# Antibody substitutions against a bacterial GIY-YIG domain-containing protein

The target is a bacterial GIY-YIG domain-containing protein.

Target sequence: MSTYKPGRPTKYNPSTGTGTKPPAAPGEYRIRNNDGRITYIGETCDLSRRTREHQRNGRLAPGSGGSTIEFKVADGRSSSRTRREHERQKIAQHKPM

Starting antibody Fv, numbered sequentially along each chain: VH: QVQLQQSAAELARPGASVKMSCKASGYTSTSYDMHWVKQRPGQGLEWIGYINPGDGYTEYNQNFKDKTTLTADKSSSTAYMQLNSLTSEDSAVYYCARDEWFDILYYWGQGTLVTVSA VL: DIVLTQSPASLAVSLGQRATISCRASESVSLSDINFLNWFQQTPGQPPKLLIYGASTLASGVPARFSGSGSGTDFSLNIHPMEEDDTAMYFCQQDYLRPWTFGGGTKLEIK

Folding the sequences together gives this model.
């Protein structure tokens, strides 16, 4: 069983407004700078709130050269055990919420 | 079960174009990106790019931008790759592949051999 | 582009022994303790098969005799014990920075 909803990561660029804004839902995400390099990886219980926090801290600020957030919403069918095992393989350097 | 069925081998002349297909089954094709990878005989693998079959969005490796065109037909769950202006450098096996999770290429088609000869 | 250099290019290993293949990246493909380095096996006439992702996590259905390690720029794939079915090409691949790139491959065969 997958930890996250099936499908491709959803992309959002707050500088241009292109893509789909992250919803108020748990999930995992990556932030890339404008040359495509991954600069941050996180997990949260609220993708919408976490995205706004990153906009305020400058990681996704409108003038940051087109940084994007790529995210997957957590799959409601996944178990807590499966999600915890998956999280151990990734860095969540900020609090999950 | 996820399956990617690619079209048959192609034999073409220099300067021509070929268009190959990758038919997806066992999943909702518009929910996943389809990636393409080139492998020349005795050489490594090169990532070509991907297409979002849902909206037609593409991203290309810059080295392939002028060589390839990626398209998709969501009604038939089929992705296509067209190679233009063929040269002997285009003789290779071309794979389609679907990600499983955050761009991990877990599912692959069987490959389409393209042979370019005069 | 991130260049992945595999060594050796060719390796012959006796049945039951250990095979070690290394992959060096031209720049780090890690963010903190997350590694964006994957390993593929390819037998003749077949597409690549994912063995390991995230440097050390075995893909579903892959035997435990395969293992991966490393971080930053230096990674390795280990096969122990070597079995006849492991004769194949092996490729590392990074998914840290687009365009994604592959190593040049290592041919592994029975001595």
């Amino acid at each position: 069983m997958s930890t996250y909803k099936p499908g491709r990561p959803t992309k959002y660029n707050p500088s241009t407004g292109t893509g789909t804004k992250p919803p108020a839902a748990p999930g995992e995400y990556r932030i890339r700078n404008n040359d495509g390099r991954i600069t941050y990886i996180g997990e949260t219980c609220d993708l919408s709130r976490r995205t706004r926090e990153h906009q305020r801290n400058g990681r996704l600020a409108p003038g940051s050269g087109g940084s994007t957030i790529e995210f997957k919403v957590a799959d409601g069918r996944s178990s807590s055990r499966t999600r915890r095992e998956h999280e151990r393989q990734k860095i969540a350097q900020h609090k999950p919420m | 079960q996820v399956q990617l069925q690619q079209s048959a081998a192609e034999l073409a002349r220099p300067g021509a174009s070929v268009k190959m297909s990758c038919k997806a089954s066992g999943y909702t094709s518009t929910s996943y990106d389809m990636h393409w990878v080139k492998q020349r005989p005795g050489q490594g693998l090169e990532w070509i790019g991907y297409i979002n079959p849902g909206d037609g969005y593409t991203e290309y490796n810059q080295n392939f931008k002028d060589k390839t065109t990626l398209t998709a037909d969501k009604s038939s769950s089929t992705a296509y790759m067209q190679l233009n202006s063929l040269t002997s450098e285009d003789s290779a096996v071309y794979y389609c592949a679907r990600d499983e999770w955050f761009d991990i290429l877990y599912y692959w088609g069987q490959g389409t051999l393209v042979t370019v000869s005069a | 582009d991130i260049v992945l250099t595999q060594s050796p290019a060719s390796l012959a290993v006796s049945l039951g022994q250990r095979a070690t293949i290394s992959c060096r990246a031209s720049e780090s493909v890690s963010l903190s303790d997350i590694n964006f380095l994957n390993w593929f096996q390819q037998t003749p006439g077949q597409p690549p098969k994912l063995l390991i992702y995230g440097a050390s996590t075995l893909a579903s259905g892959v035997p435990a005799r395969f293992s991966g390690s490393g971080s930053g720029t230096d990674f390795s794939l280990n096969i122990h014990p070597m079995e006849e079915d492991d004769t194949a090409m092996y490729f590392c691949q990074q998914d840290y920075l687009r365009p994604w790139t592959f190593g040049g491959g290592t041919k592994l065969e029975i001595k």

Every structure, and every gain, loss or tie in binding described here, is computed rather than measured.

## The VL loops and their VH partners

Does VL Y96F sacrifice predicted binding strength relative to the starting design, our first reference?

Result: No, predicted strength is preserved. In CDR-L3, Y96 lies against target R37 and I38 and hydrogen-bonds to the I38 backbone. Phenylalanine, which lacks the hydroxyl, keeps only the packing on I38, so the other contacts appear dispensable. The reference is unchanged.

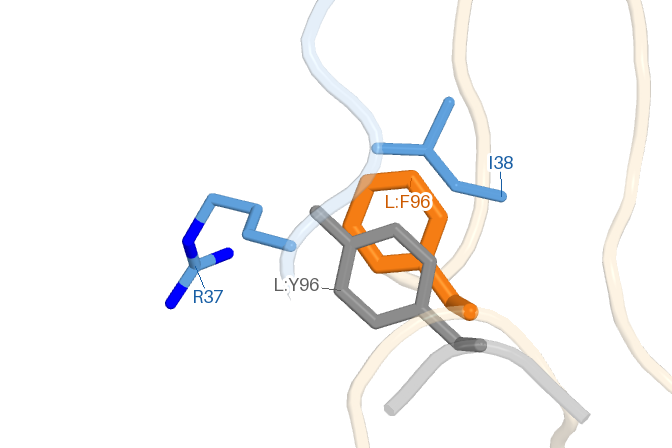
VL Y96F beside target R37 and I38, with the old side chain gray, the new one orange and target residues blue. Throughout, dashed lines are the polar contacts of just the one model drawn; the discussion ignores those that don't recur across predictions.

Do VH D33G and VL T57W together leave the target bound more firmly in the model?

Result: No, less firmly, and the variant cannot be placed with confidence. VH D33, in CDR-H1, forms a salt bridge with target R8 that glycine cannot make. VL T57, in CDR-L2, only grazes target Q89, and tryptophan is far bulkier. Lost charge pairing or crowding could be responsible, and neither substitution is kept.

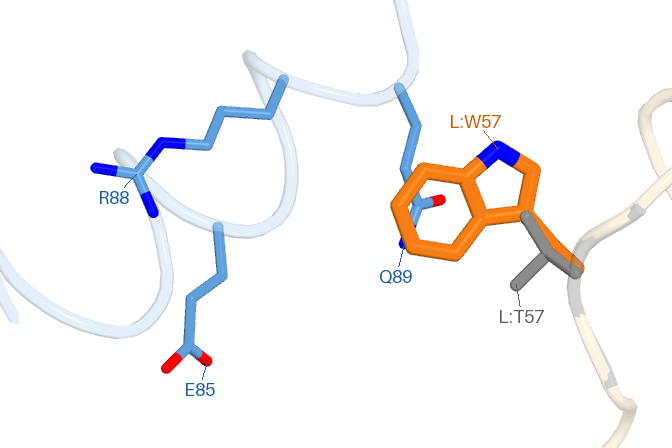
VL T57W near target E85, R88 and Q89, with the variant laid onto the reference pose.

Is there any predicted binding penalty from VH Y57W with VL Y96F?

Result: None, and no bonus either. Neither aromatic residue at VH 57, in CDR-H2, makes lasting contact with the target. VL F96 this time packs against target R37 and I38, and its backbone hydrogen-bonds to target R32. The reference stays.

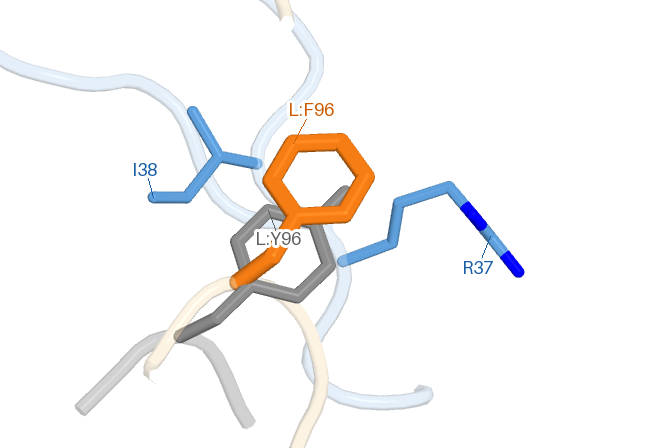
VL Y96F with target R37 and I38.

Is the variant with VL L31F and Y96D expected to hold the target as well as before?

Result: No, it is predicted to hold less well, with no reliable binding arrangement. VL L31, in CDR-L1, rests along the target strand from I38 to I41, where a rigid ring may fit poorly. Aspartate at VL 96 would put a charge beside hydrophobic target I38. Either could explain the loss, and both are dropped.

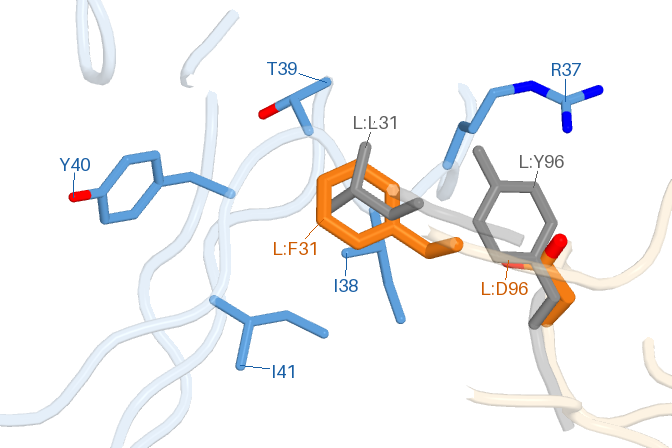
VL L31F and Y96D along target R37 to I41.

Does combining VH Y32H with VL I34E cost predicted binding strength?

Result: No, it stays about level. Histidine at VH 32, in CDR-H1, still lies against target G7, though the hydrogen bonds to target G7 and R8 disappear. Glutamate at VL 34, in CDR-L1, keeps isoleucine's contact with target I41 but loses the one with K90, forming no salt bridge. The pair is tolerated but not adopted.

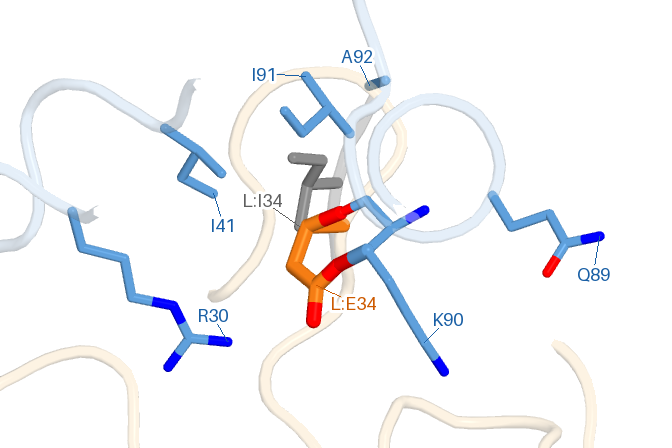
VL I34E among target residues including I41 and K90.

Do VH Y32D and F102G give a firmer modelled grip than the reference has?

Result: No, a weaker one, and the model settles on no dependable complex. VH Y32 covers target G7, while VH F102, in CDR-H3, packs against target P9, E28, R30 and K72. Removing both rings probably strips away much of the packing, though their shares cannot be separated. The pair is discarded.

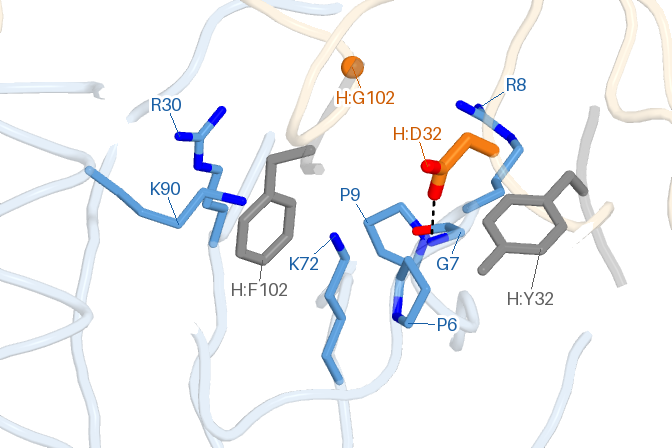
VH F102G and Y32D near target G7, R8, P9, R30 and K72.

Any predicted penalty from VL D33G?

Result: None, nor any gain. This CDR-L1 position has no persistent target contact as aspartate or glycine. Elsewhere, VL R98 gains packing and a backbone hydrogen bond with target G36, without a clear benefit. The reference stands.

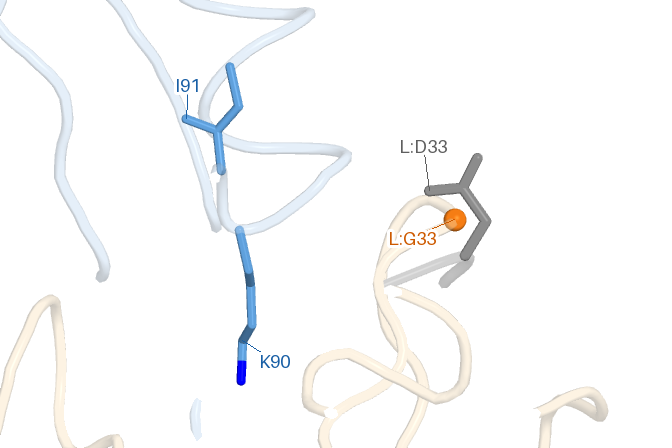
VL D33G near target K90 and I91.

## CDR-L3 and CDR-H2

Does the variant with VL Y96M and L97S still hold the target as well in the model?

Result: Yes, and far better. M96 keeps the packing on target R37 and makes a backbone-to-backbone hydrogen bond with I38. S97 stays against target R37 but gives up leucine's contact with G36. Meanwhile, the VL S28 backbone bonds to target R37, and the VL R98 backbone pairs with that of target G36.

A flexible methionine and a small serine may let CDR-L3 settle along this strand. Neither can take the credit alone, and the G36 bond also appeared in the neutral VL D33G variant, so it is unlikely to be the whole explanation. Both substitutions enter the new reference.

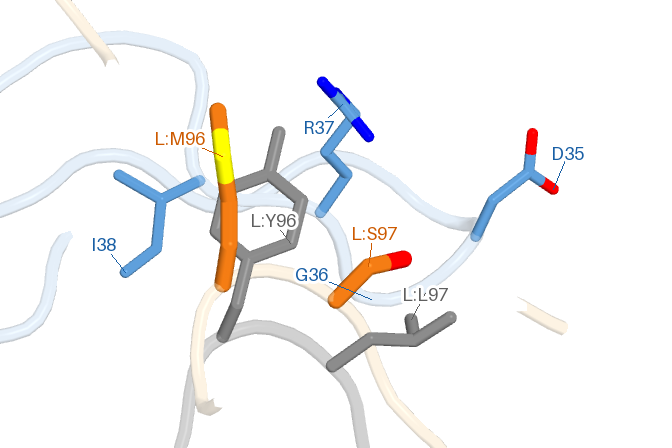
VL Y96M and L97S beside target D35, G36, R37 and I38.

Does VH Y57W sacrifice predicted strength in this reference?

Result: Yes, predicted strength falls. Tyrosine had no stable contact, whereas tryptophan now reaches target K11 and T18. The added packing does not explain the loss. The same substitution was tolerated earlier alongside VL Y96F, so its effect may depend on the surrounding design. VH Y57 stays.

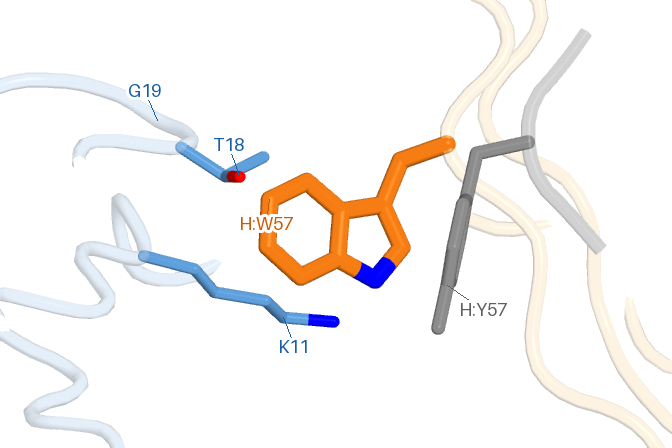
VH Y57W near target K11, T18 and G19.

Does VL W100F leave the target more firmly bound in the prediction?

Result: Yes, more firmly. Neither ring at this CDR-L3 position touches the target consistently, but VH D33 gains a salt bridge with target K11. The smaller ring may act indirectly, by adjusting how neighboring loops sit. This variant becomes the reference.

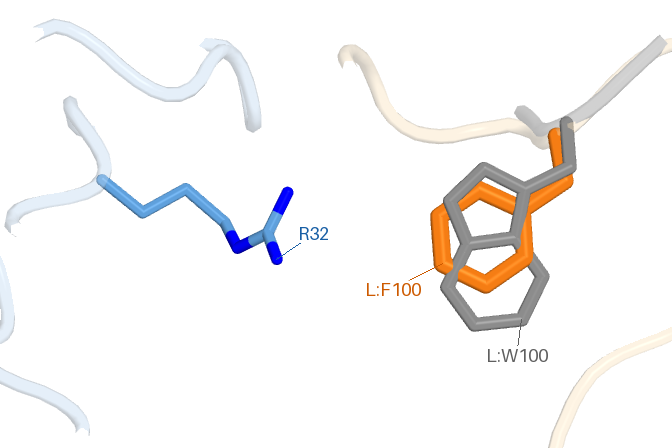
VL W100F near target R32.

## CDR-H3 and CDR-H1

Is a binding penalty expected from VH W101I with VL S97Q?

Result: Yes, a penalty is predicted. VH W101, in CDR-H3, spans target Y4, E28, K72, K90 and I91, whereas isoleucine finds no lasting contact. Its neighbor VH F102 also loses target F71. Glutamine at VL 97 retains serine's packing and hydrogen bond with target R37. Losing the broad tryptophan ring is therefore the likelier cause, though it is not isolated. Neither change is kept.

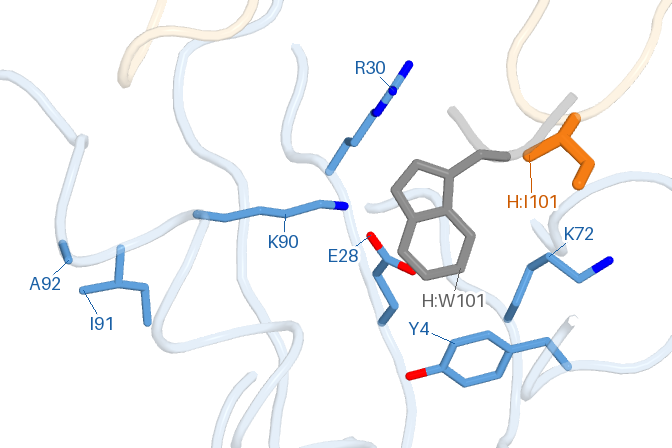
VH W101I among target Y4, E28, K72, K90 and I91.

Is the VH Y32V variant predicted to hold on as well as the reference?

Result: No, it holds less well in the model. Valine touches target R8 but loses tyrosine's contact with G7 and the hydrogen bonds to both. VH T30 and D33 also release target R8, and new CDR-H2 contacts with target K11, G19 and T20 do not compensate. Since histidine was tolerated earlier without those hydrogen bonds, a flat ring over G7 may be what steadies the loop. Tyrosine is retained.

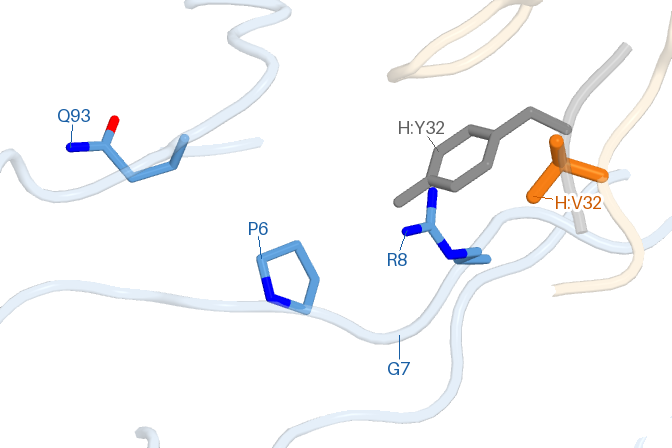
VH Y32V beside target P6, G7, R8 and Q93.

Does VH F102V give up predicted binding strength?

Result: Yes, a great deal. Valine still meets target P9 and R30 but no longer reaches E70, F71 or K72. The antibody shifts, breaking the salt bridges from VH D33 to target K11 and from VL R98 to target E70. A large ring seems necessary to bridge these strands, consistent with the earlier variant containing F102G. Phenylalanine stays.

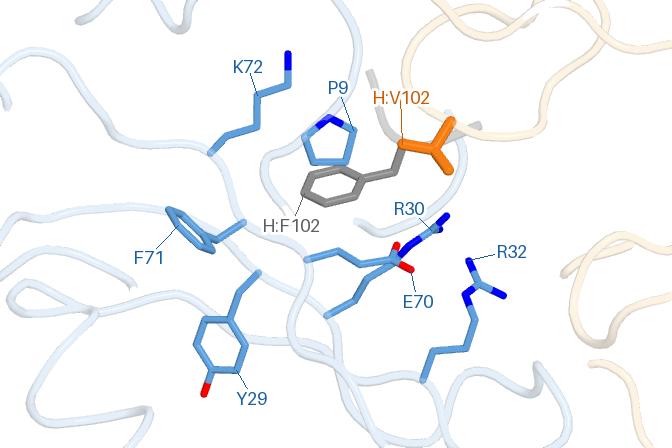
VH F102V among target P9, R30, E70, F71 and K72.

## Charged positions and the interface rim

Does VL D95L make the modelled complex any firmer?

Result: No, it is much less firm. This CDR-L3 aspartate forms a salt bridge with target K90, while leucine only brushes target R32 and I38. VL I34 and M96 gain some packing, but VL Y53 loses target K90, VH W101 loses E28 and VH F102 loses F71. The charge pair probably helps organize contacts from both chains, so D95 is retained.

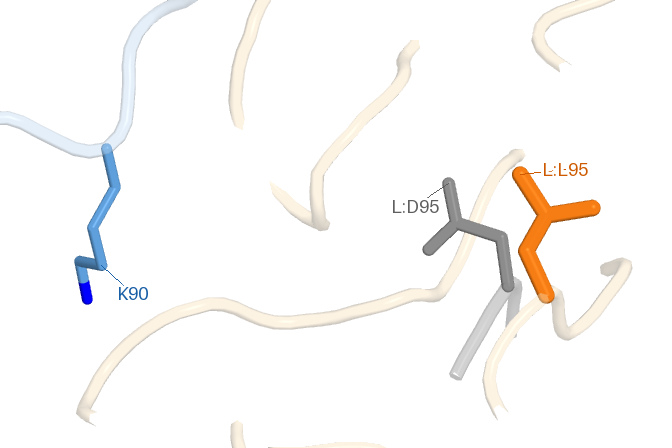
VL D95L beside target K90.

Any computed penalty from VL E27S with VL S60K?

Result: None, and no bonus. In CDR-L1, serine gives up glutamate's salt bridge to target R37 and just skims that residue. In CDR-L2, position 60 trades a glancing contact with target H94 for one with M97. VH W101 also loses target K90. The R37 salt bridge appears expendable, at least in this pairing, and the reference is unchanged.

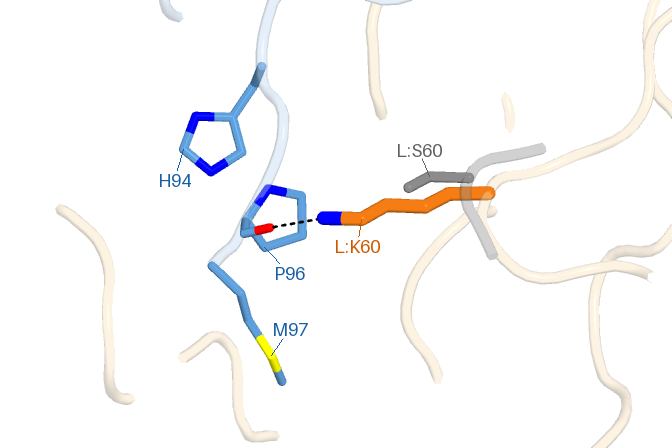
VL S60K near target H94, P96 and M97.

Does the variant with VH D99Y and E100R keep its predicted hold on the target?

Result: No, it is predicted to hold far less well. In CDR-H3, tyrosine reaches target R8 where aspartate had no regular contact, and arginine loses glutamate's packing on target Q93. The binding geometry shifts, and VH D33 loses its salt bridge to target K11. Removing two acids and adding a base may suit this arginine- and lysine-rich surface poorly, though added bulk could also distort the loop. Both are set aside.

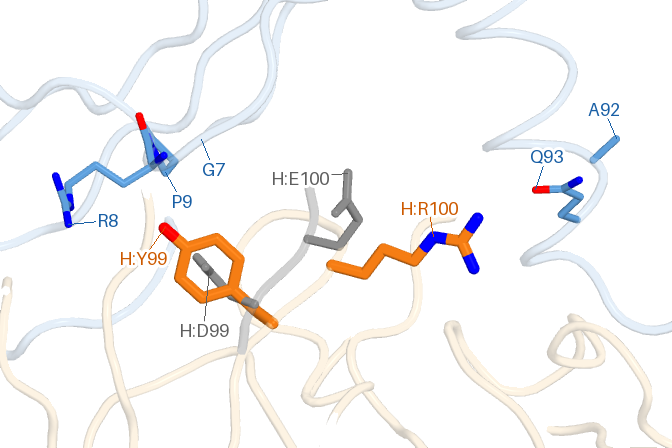
VH E100R and D99Y near target G7, R8, P9 and Q93.

Do VH Y107L and VL S28E together sacrifice predicted strength?

Result: Yes, it drops. At the end of CDR-H3, leucine loses tyrosine's light touch on target Q93 and H94. Glutamate at VL 28, in CDR-L1, keeps the backbone bond to target R37 without adding a salt bridge. Further away, VH Y32 loses its hydrogen bond to target G7 and VL R98 its salt bridge to target E70, despite new packing on target P6 and M97. The contacts do not single out either substitution, and neither is kept.

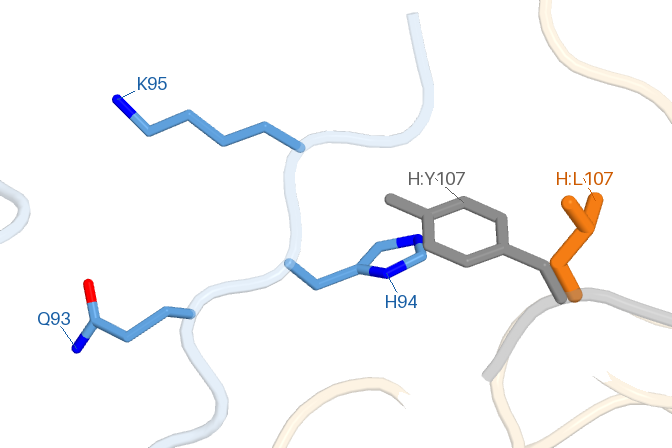
VH Y107L near target Q93, H94 and K95.

## What the target wants from a binder

The best design carries VL Y96M, L97S and W100F. It is predicted to bind far better than the starting design, and its interface is modelled with confidence.

Final sequence: VH: QVQLQQSAAELARPGASVKMSCKASGYTSTSYDMHWVKQRPGQGLEWIGYINPGDGYTEYNQNFKDKTTLTADKSSSTAYMQLNSLTSEDSAVYYCARDEWFDILYYWGQGTLVTVSA VL: DIVLTQSPASLAVSLGQRATISCRASESVSLSDINFLNWFQQTPGQPPKLLIYGASTLASGVPARFSGSGSGTDFSLNIHPMEEDDTAMYFCQQDMSRPFTFGGGTKLEIK

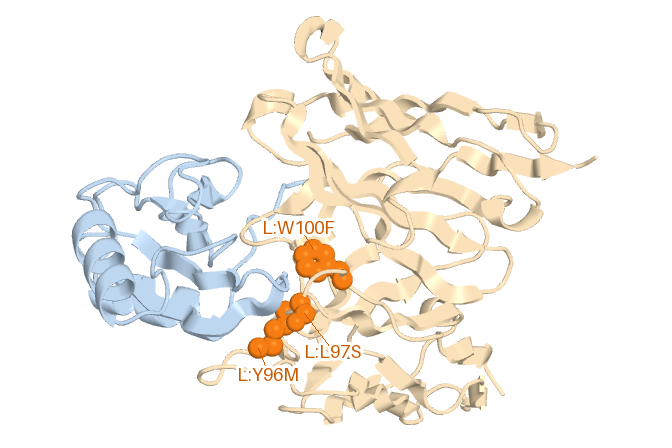
The final complex, with the target pale blue, the binder pale orange and side chains that differ from the start as orange spheres.

The predictions favor large aromatic side chains in CDR-H3: VH F102 across target P9, R30 and E70 to K72, and probably VH W101 against target Y4, E28, K90 and I91. They also favor a ring at VH 32, over target G7.

Acids are favored where they meet particular basic residues. The clearest case is VL D95 with target K90, and VH D33 with target R8 and K11 is a likely second. The pairing of VL E27 with target R37 seems less important.

Along target G36 to I41, the models prefer VL M96 with S97, in a loop that makes backbone hydrogen bonds, while VL L31 supplies hydrophobic packing. Behind these contacts, phenylalanine is preferred to tryptophan at VL 100.

The predictions argue against shrinking the contacting VH rings to aliphatic side chains, neutralizing VL D95, or replacing the VH D99 and E100 pair with bulky, nonacidic residues. They also discourage adding bulk simply to touch more of the target, as tryptophan does at VH 57.